How can a small helical protein cover a surface where oily and charged side chains lie side by side? The target here, a CRM domain-containing protein from Treponema, presents such a site, with nonpolar helix faces bordered by loops carrying acids, bases and amides. Burying nonpolar surface is generally favorable, whereas burying a polar group without a partner has a cost.

Target sequence: MIELTSKQRKILERHAQPLNPLAQIGKERFNEEQAAQISRLLDEHELVKVRYNIVRNMAEGENATDLKRELDKLIEQYTNSTHVRTIGNVAVFYRAAKEPENRKFEKELSKA

Starting minibinder, 78 residues: SRSALFYFFVKLVMLIGIRHVEKKGLSKEKKEKTQEVLRELISDAEEDAKEKGNEKMTKEFKEMKEYLDAKFKELLSQ

The predicted pose of the binder on its target:
């Protein structure tokens, strides 16, 4: 959705490093209800880790990479968020809080 | 619609899963597991389409499941 510069991505990646995944894709399959759940987590946290458990169940190597790329795109599209980074089976998404007073990263990102 | 994302996901996962098995020298067990997962996803989508009265998608997922089975019969013989 919103484009991030390389520096802005690094800032968000640093903040995301200590986070635990709050959502997962696999046991519940990926559908509109799960996208809504991730969107609500983004409203609350702005920066959310999503674990791709279905990747481990479906594929290895190149196929896993392709599936992760498609999941990154689908989540970004259906949550109106920005994909920050995927390492292993964990993806990070960012969306600024709707209310300006709740935005935790905007000031630091704007300085970048 | 409420199910468009789910239906796209199932279709994409089926295509990616088949490509993976076609390109890799996977064991029979891994090929069988892949088929099982894909079949379950397609069946779930078929049932969702049936519940919503979407006859077009119901038929499409039924055909996808038949295609999956025929494809894996070939792939498991390799």
């Amino acid at each position: 959705m919103i484009e991030l510069t390389s520096k802005q991505r690094k800032i968000l990646e640093r903040h995301a490093q200590p986070l635990n995944p709050l959502a997962q894709i696999g046991k519940e399959r990926f559908n509109e209800e799960q996208a809504a759940q991730i969107s609500r987590l983004l409203d609350e946290h702005e920066l959310v880790k999503v674990r791709y458990n279905i990747v481990r169940n479906m594929a290895e190597g190149e196929n896993a990479t392709d599936l992760k790329r498609e999941l990154d795109k689908l989540i970004e599209q259906y949550t109106n968020s920005t994909h920050v980074r995927t390492i292993g089976n964990v993806a990070v998404f960012y969306r600024a809080a709707k209310e300006p007073e709740n935005r935790k990263f905007e000031k630091e990102l704007s300085k970048a | 619609s409420r199910s468009a994302l789910f239906y796209f996901f199932v279709k994409l996962v089926m295509l990616i899963g088949i490509r993976h098995v076609e390109k890799k020298g996977l064991s029979k067990e891994k090929k069988e597991k892949t088929q099982e997962v894909l079949r379950e996803l397609i069946s779930d989508a078929e049932e969702d389409a049936k519940e919503k009265g979407n006859e077009k998608m119901t038929k499409e997922f039924k055909e996808m499941k038949e295609y999956l089975d025929a494809k894996f019969k070939e792939l498991l013989s390799q």

All structures here are computed, so read every effect on binding as a prediction, not a measurement. Each mutant is made from the best design so far and compared with it, and every substitution is in the binder.

Problem: What happens with A4G/F6W/G17L in the binder's first helix and D44Y in its second?

Solution: The mutant scores below the starting design and is dropped. It cannot be placed reliably on the target, so its contacts are unknown. Previously, A4 made a backbone hydrogen bond to target E32, F6 lay against target N31, G17 grazed target M58, and D44 formed a salt bridge with target R29. Lost charge pairing, added bulk or a helix loosened by glycine could each contribute.

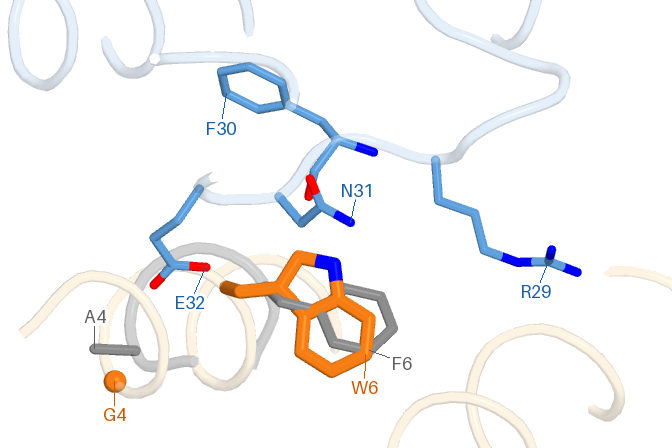
F6W and A4G are laid onto the earlier pose near target R29, F30, N31 and E32, with old side chains gray, new ones orange and target residues blue. Each close-up shows one of several predicted models, with close polar atoms joined by dashes; only those that persist from model to model count as bonds in the text.

Problem: How does the first helix respond to A4E/F6Q/G17T/H20Y?

Solution: The mutant scores about level with the starting design, which stays. Q6 hydrogen-bonds to the backbone of target E28 and F30, but binder positions 3 and 4 lose their backbone bonds to target E32. Y20 keeps histidine's contacts with target A59 and N63 but not E60, and T17 only brushes the surface. Gains and losses may cancel.

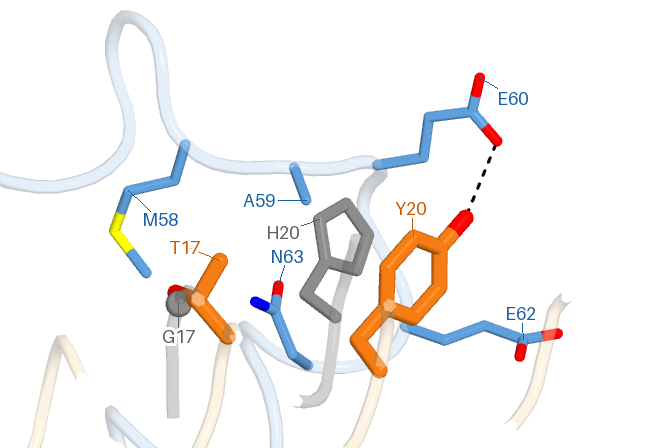
H20Y and G17T are shown near target M58, A59, E60, E62 and N63.

Problem: What if the substitutions are just A4L/F6Q?

Solution: Again there is no clear change in silico, and neither is kept. Q6 touches target R29 and N31 and hydrogen-bonds to the backbone of target F30, as suits an amide beside a loop. L4 gives up alanine's backbone bond and only skims target E32 and Y78.

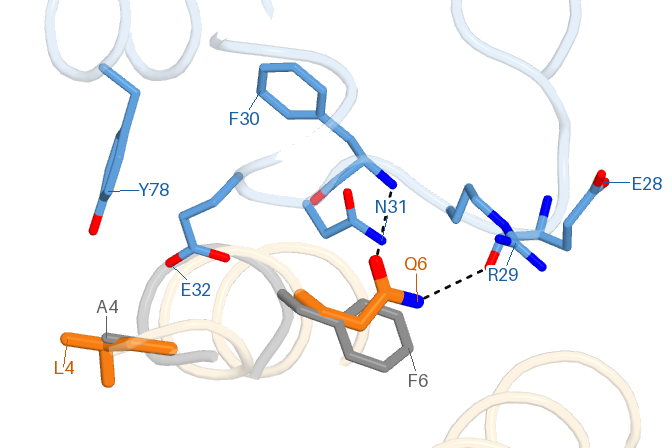
F6Q and A4L appear with target residues 28 to 32 and Y78.

Problem: Does L41M, alone in the second helix, make a difference?

Solution: This mutant scores about the same as the starting design and is set aside. Leucine had no stable target contact, and the longer, flexible methionine just reaches target E28. Meanwhile, binder H20 loses contact with target N63.

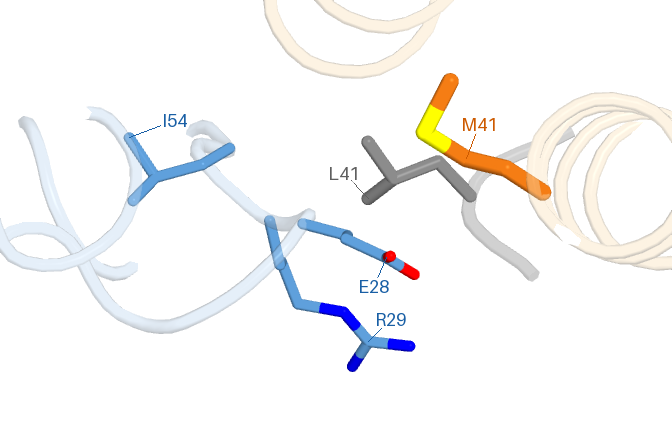
L41M is shown beside target E28, R29 and I54.

Problem: What comes of S3F/F6Q, with position 3 in the binder's opening loop?

Solution: The pair outperforms the starting design in silico and is carried forward. The contacts do not explain why: F3 loses serine's backbone bond to target E32, while Q6 rests against target N31 as phenylalanine did. Earlier mutants containing F6Q made no headway, which hints at S3F, but it is not tested alone.

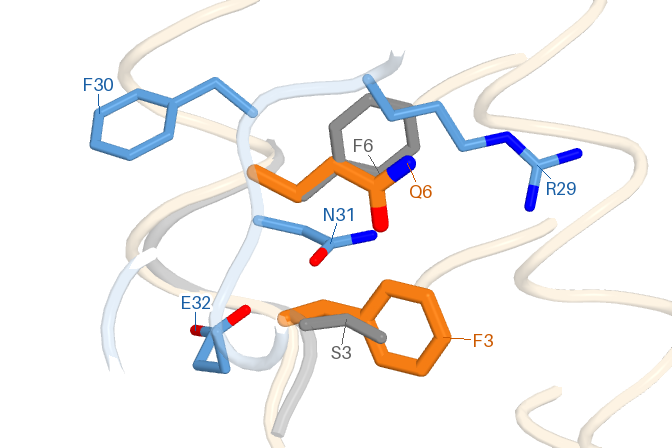
F6Q and S3F are drawn with target R29, F30, N31 and E32.

Problem: What is the effect of L5A/V13T on the first helix's target-facing side?

Solution: The mutant scores below the best design so far and is discarded. L5 nestled among target F30, N31, E32, L74 and Y78, and alanine reaches all but L74. T13 still meets target M58, but with a hydroxyl replacing a methyl. Binder L12 also loses target L67. Thinner nonpolar coverage is a plausible cause.

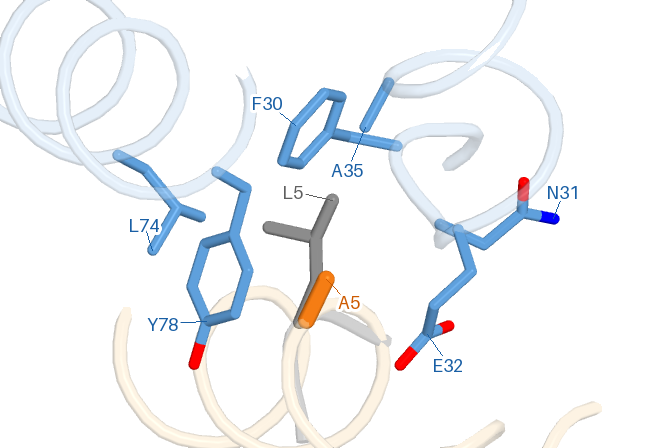
L5A is shown among target F30, N31, E32, A35, L74 and Y78.

Problem: How does R19A/D44F, which removes a charge from each helix, fare?

Solution: It underperforms in silico and is not kept. No dependable model of the complex emerges. R19 had hydrogen-bonded to target N63 and formed a salt bridge with target D66, and alanine's side chain can do neither. D44 had no stable contact in this background, making R19A the likelier cause, though an exposed phenylalanine could also hurt.

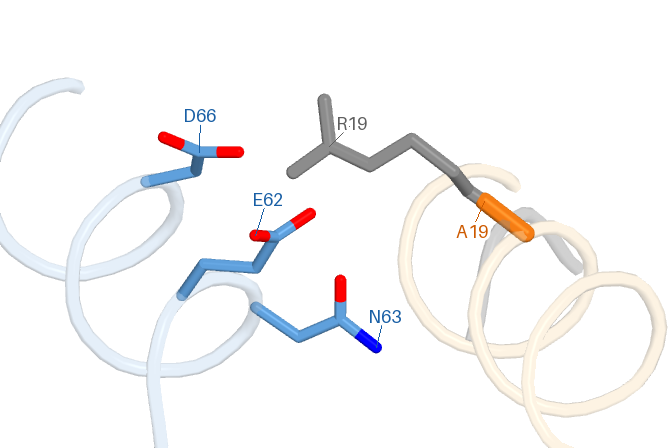
R19A is pictured with target E62, N63 and D66.

Problem: What follows from R2S in the opening loop with K33E/L41M in the second helix?

Solution: The mutant scores above the best design so far, and all three substitutions stay. S2 hydrogen-bonds to target E32, which arginine only grazed. M41 now lies against target E28, as does binder F9, while position 33 remains without a steady contact. The small hydroxyl may suit the target's carboxylate, but the credit cannot be divided.

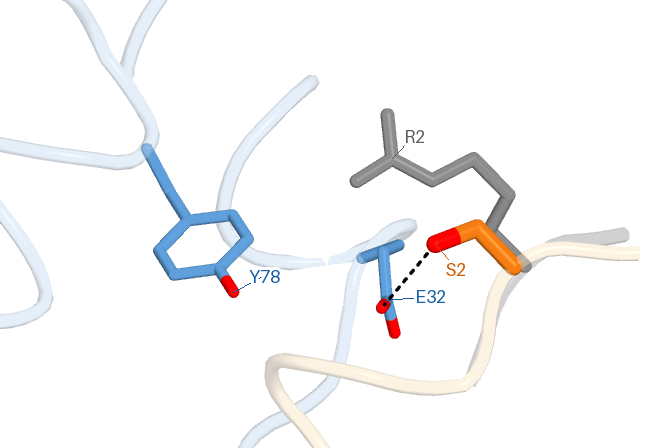
R2S appears beside target E32 and Y78.

Problem: What does L5F/L12Q/M41V do, changing three nonpolar contact residues?

Solution: It scores far below the best design so far and is dropped. The binder shifts on the target. Of leucine's neighbors, F5 retains only target Y78. Position 12 leaves target L67 and E70 for L74, and V41 meets target K27 and F30 instead of E28. The ring may not fit leucine's place, and glutamine may cover target L67 poorly.

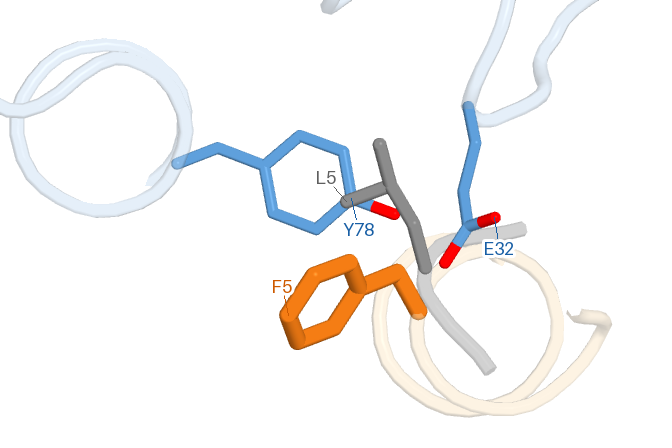
L5F is shown near target E32 and Y78, with the old binder laid onto the new pose.

Problem: What results from A4L/F8Q/I16V in the first helix and K30R in the second?

Solution: This combination outperforms the best design so far in silico and replaces it. L4 keeps the backbone bond to target E32 and adds contact with target Y78. Q8 touches target L74, as phenylalanine did, and also lies against and hydrogen-bonds to target Y78. V16 keeps target L67 but releases N63, which binder R19 now rests against. R30 merely brushes target N57. Fuller engagement of the tyrosine may help, although no substitution is isolated.

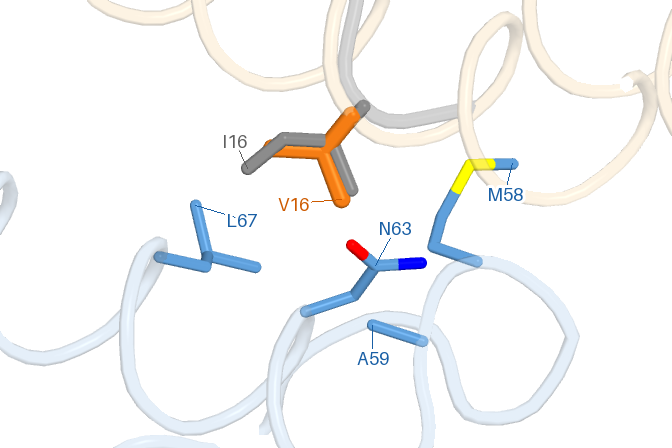
I16V is drawn with target M58, A59, N63 and L67.

Problem: How does the design respond to L5I/E33L, one substitution in each helix?

Solution: The mutant underperforms by a wide margin in silico and is rejected. I5 keeps most of leucine's contacts but misses target L74. Binder L4 loses target Y78, and Q8 loses both its hydrogen bond to that tyrosine and its contact with target L74. L33 gains target N57. Isoleucine branches closer to the backbone than leucine, which may unsettle this cluster, though E33L could contribute.

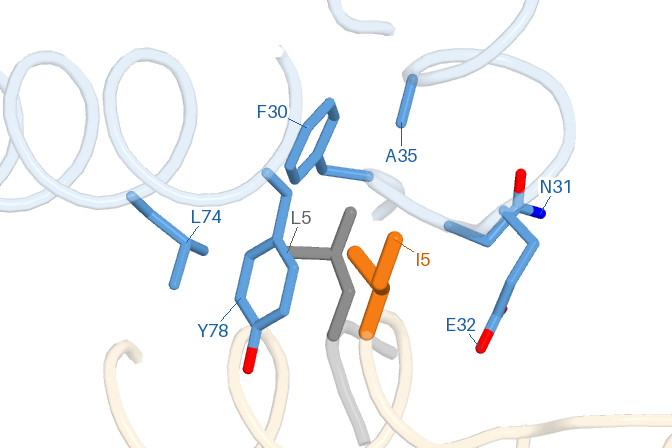
L5I sits among target F30, N31, E32, A35, L74 and Y78.

Problem: What about F9D/R19S, both in the first helix?

Solution: The score falls far below that of the best design so far, which stands. The mutant has no trustworthy placement. F9 had contacted target I25, E28, R29, F30 and L71, and aspartate would probably be costly to bury among so many nonpolar groups. Serine also cannot reproduce R19's salt bridge with target D66.

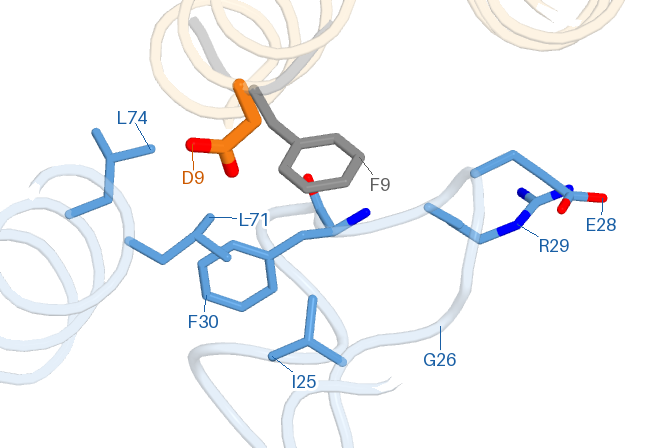
F9D is laid onto the earlier pose near target I25, F30, L71 and L74.

Problem: What happens when S2R/F3S/Q8K/V16I restores three starting residues and puts lysine at position 8?

Solution: The mutant scores below the best design so far and is not adopted. R2 loses serine's hydrogen bond to target E32, and S3, like F3, only skims that residue. K8 still hydrogen-bonds to target Y78, but neither it nor binder L4 lies against the ring. I16 trades target L67 for N63. These losses could add up.

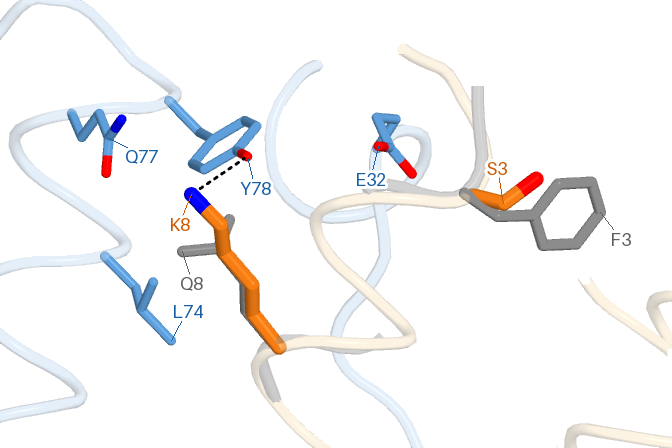
Q8K and F3S are shown with target E32, L74, Q77 and Y78.

Problem: What does T34L do by itself in the second helix?

Solution: It scores above the best design so far and is kept. Both threonine and leucine touch target M58, but leucine offers a larger, wholly nonpolar surface and favors helices, either of which may explain the gain. Elsewhere, binder H20 gains target A59 and E60, and Q6 bonds to the backbone of target F30. Some contacts lapse, including that of binder L4 with target Y78.

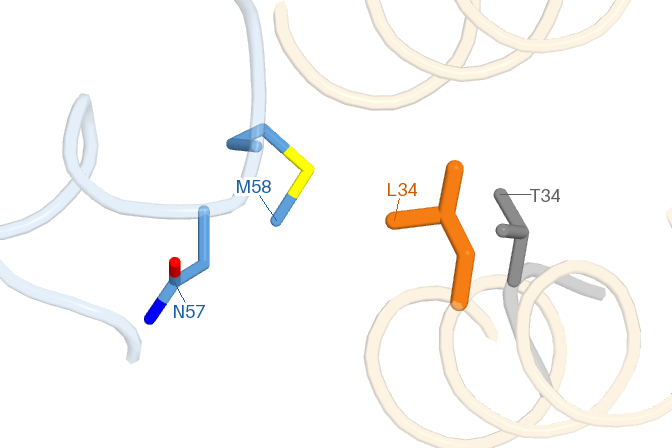
T34L appears next to target N57 and M58.

Problem: How does R19L/M41L/D44G, spanning both helices, compare?

Solution: It underperforms in silico, leaving the best design so far in place. L19 loses arginine's hydrogen bond to target N63 and salt bridge with target D66. L41 makes only glancing contacts, where methionine lay against target K27 and I54. G44 gives up a salt bridge with target R29. Lost charge pairing probably contributes.

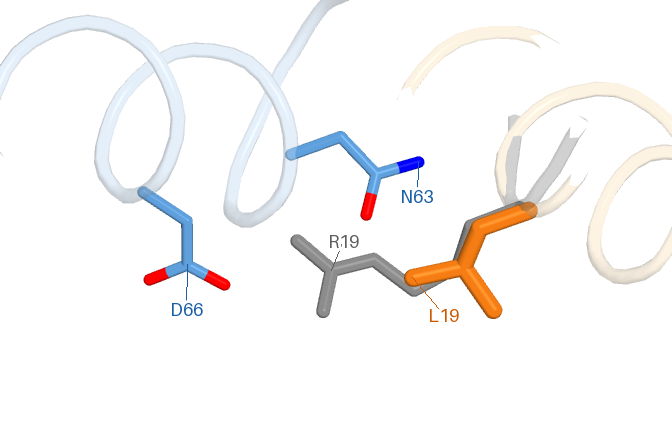
R19L is pictured beside target N63 and D66.

Problem: What is the outcome of V13I/R19S in the first helix?

Solution: The mutant scores below the best design so far and is dropped. I13 keeps valine's contacts with target I54 and M58 and adds L67. S19 still hydrogen-bonds to target N63 but forms no salt bridge with D66. That loss may outweigh the added contact, or isoleucine may crowd its neighbors, since binder M41 loses target I54.

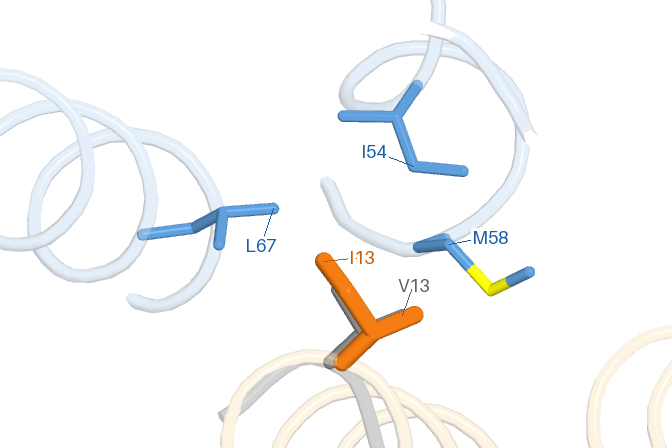
V13I is shown among target I54, M58 and L67.

The best design overall carries R2S/S3F/A4L/F6Q/F8Q/I16V/K30R/K33E/T34L/L41M. It scores far above the start, and its interface is predicted with confidence.

Final sequence: SSFLLQYQFVKLVMLVGIRHVEKKGLSKERKEELQEVLREMISDAEEDAKEKGNEKMTKEFKEMKEYLDAKFKELLSQ

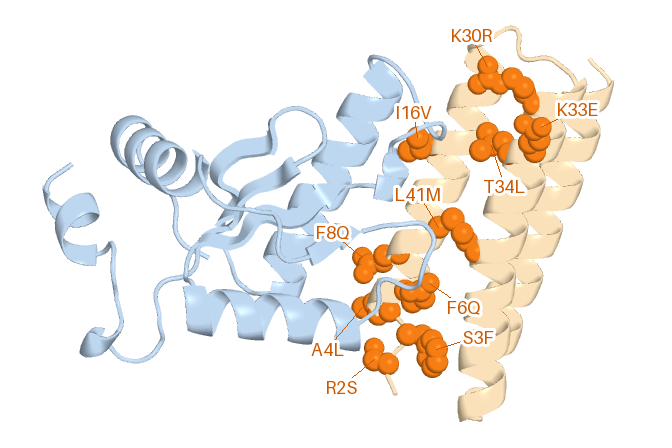
The whole final complex shows the target in pale blue, the binder in pale orange and side chains that differ from the start as orange spheres.

What does this target want from a binder? The predictions favor a nonpolar stripe along the first helix: L5 against target F30, L74 and Y78, F9 against target I25, F30 and L71, L12 and V16 over target L67, and V13 against target I54 and M58. From the second helix, L34, V37 and L38 surround target M58, and M41 reaches target I54. Leucine at position 34 is the only gain traced to a single substitution.

Around that stripe, the models favor matched polar partners: S2 for target E32, Q6 for the backbone of target F30, Q8 for target Y78, R19 for target N63 and D66, and D44 and D48 for target R29.

The predictions argue against alanine, phenylalanine or isoleucine at position 5, polar residues at 9, 12 or 13, and removing the charge at 19 or 44. Each of these changes came with others, so the recurring setbacks at positions 5 and 19 are the strongest warnings.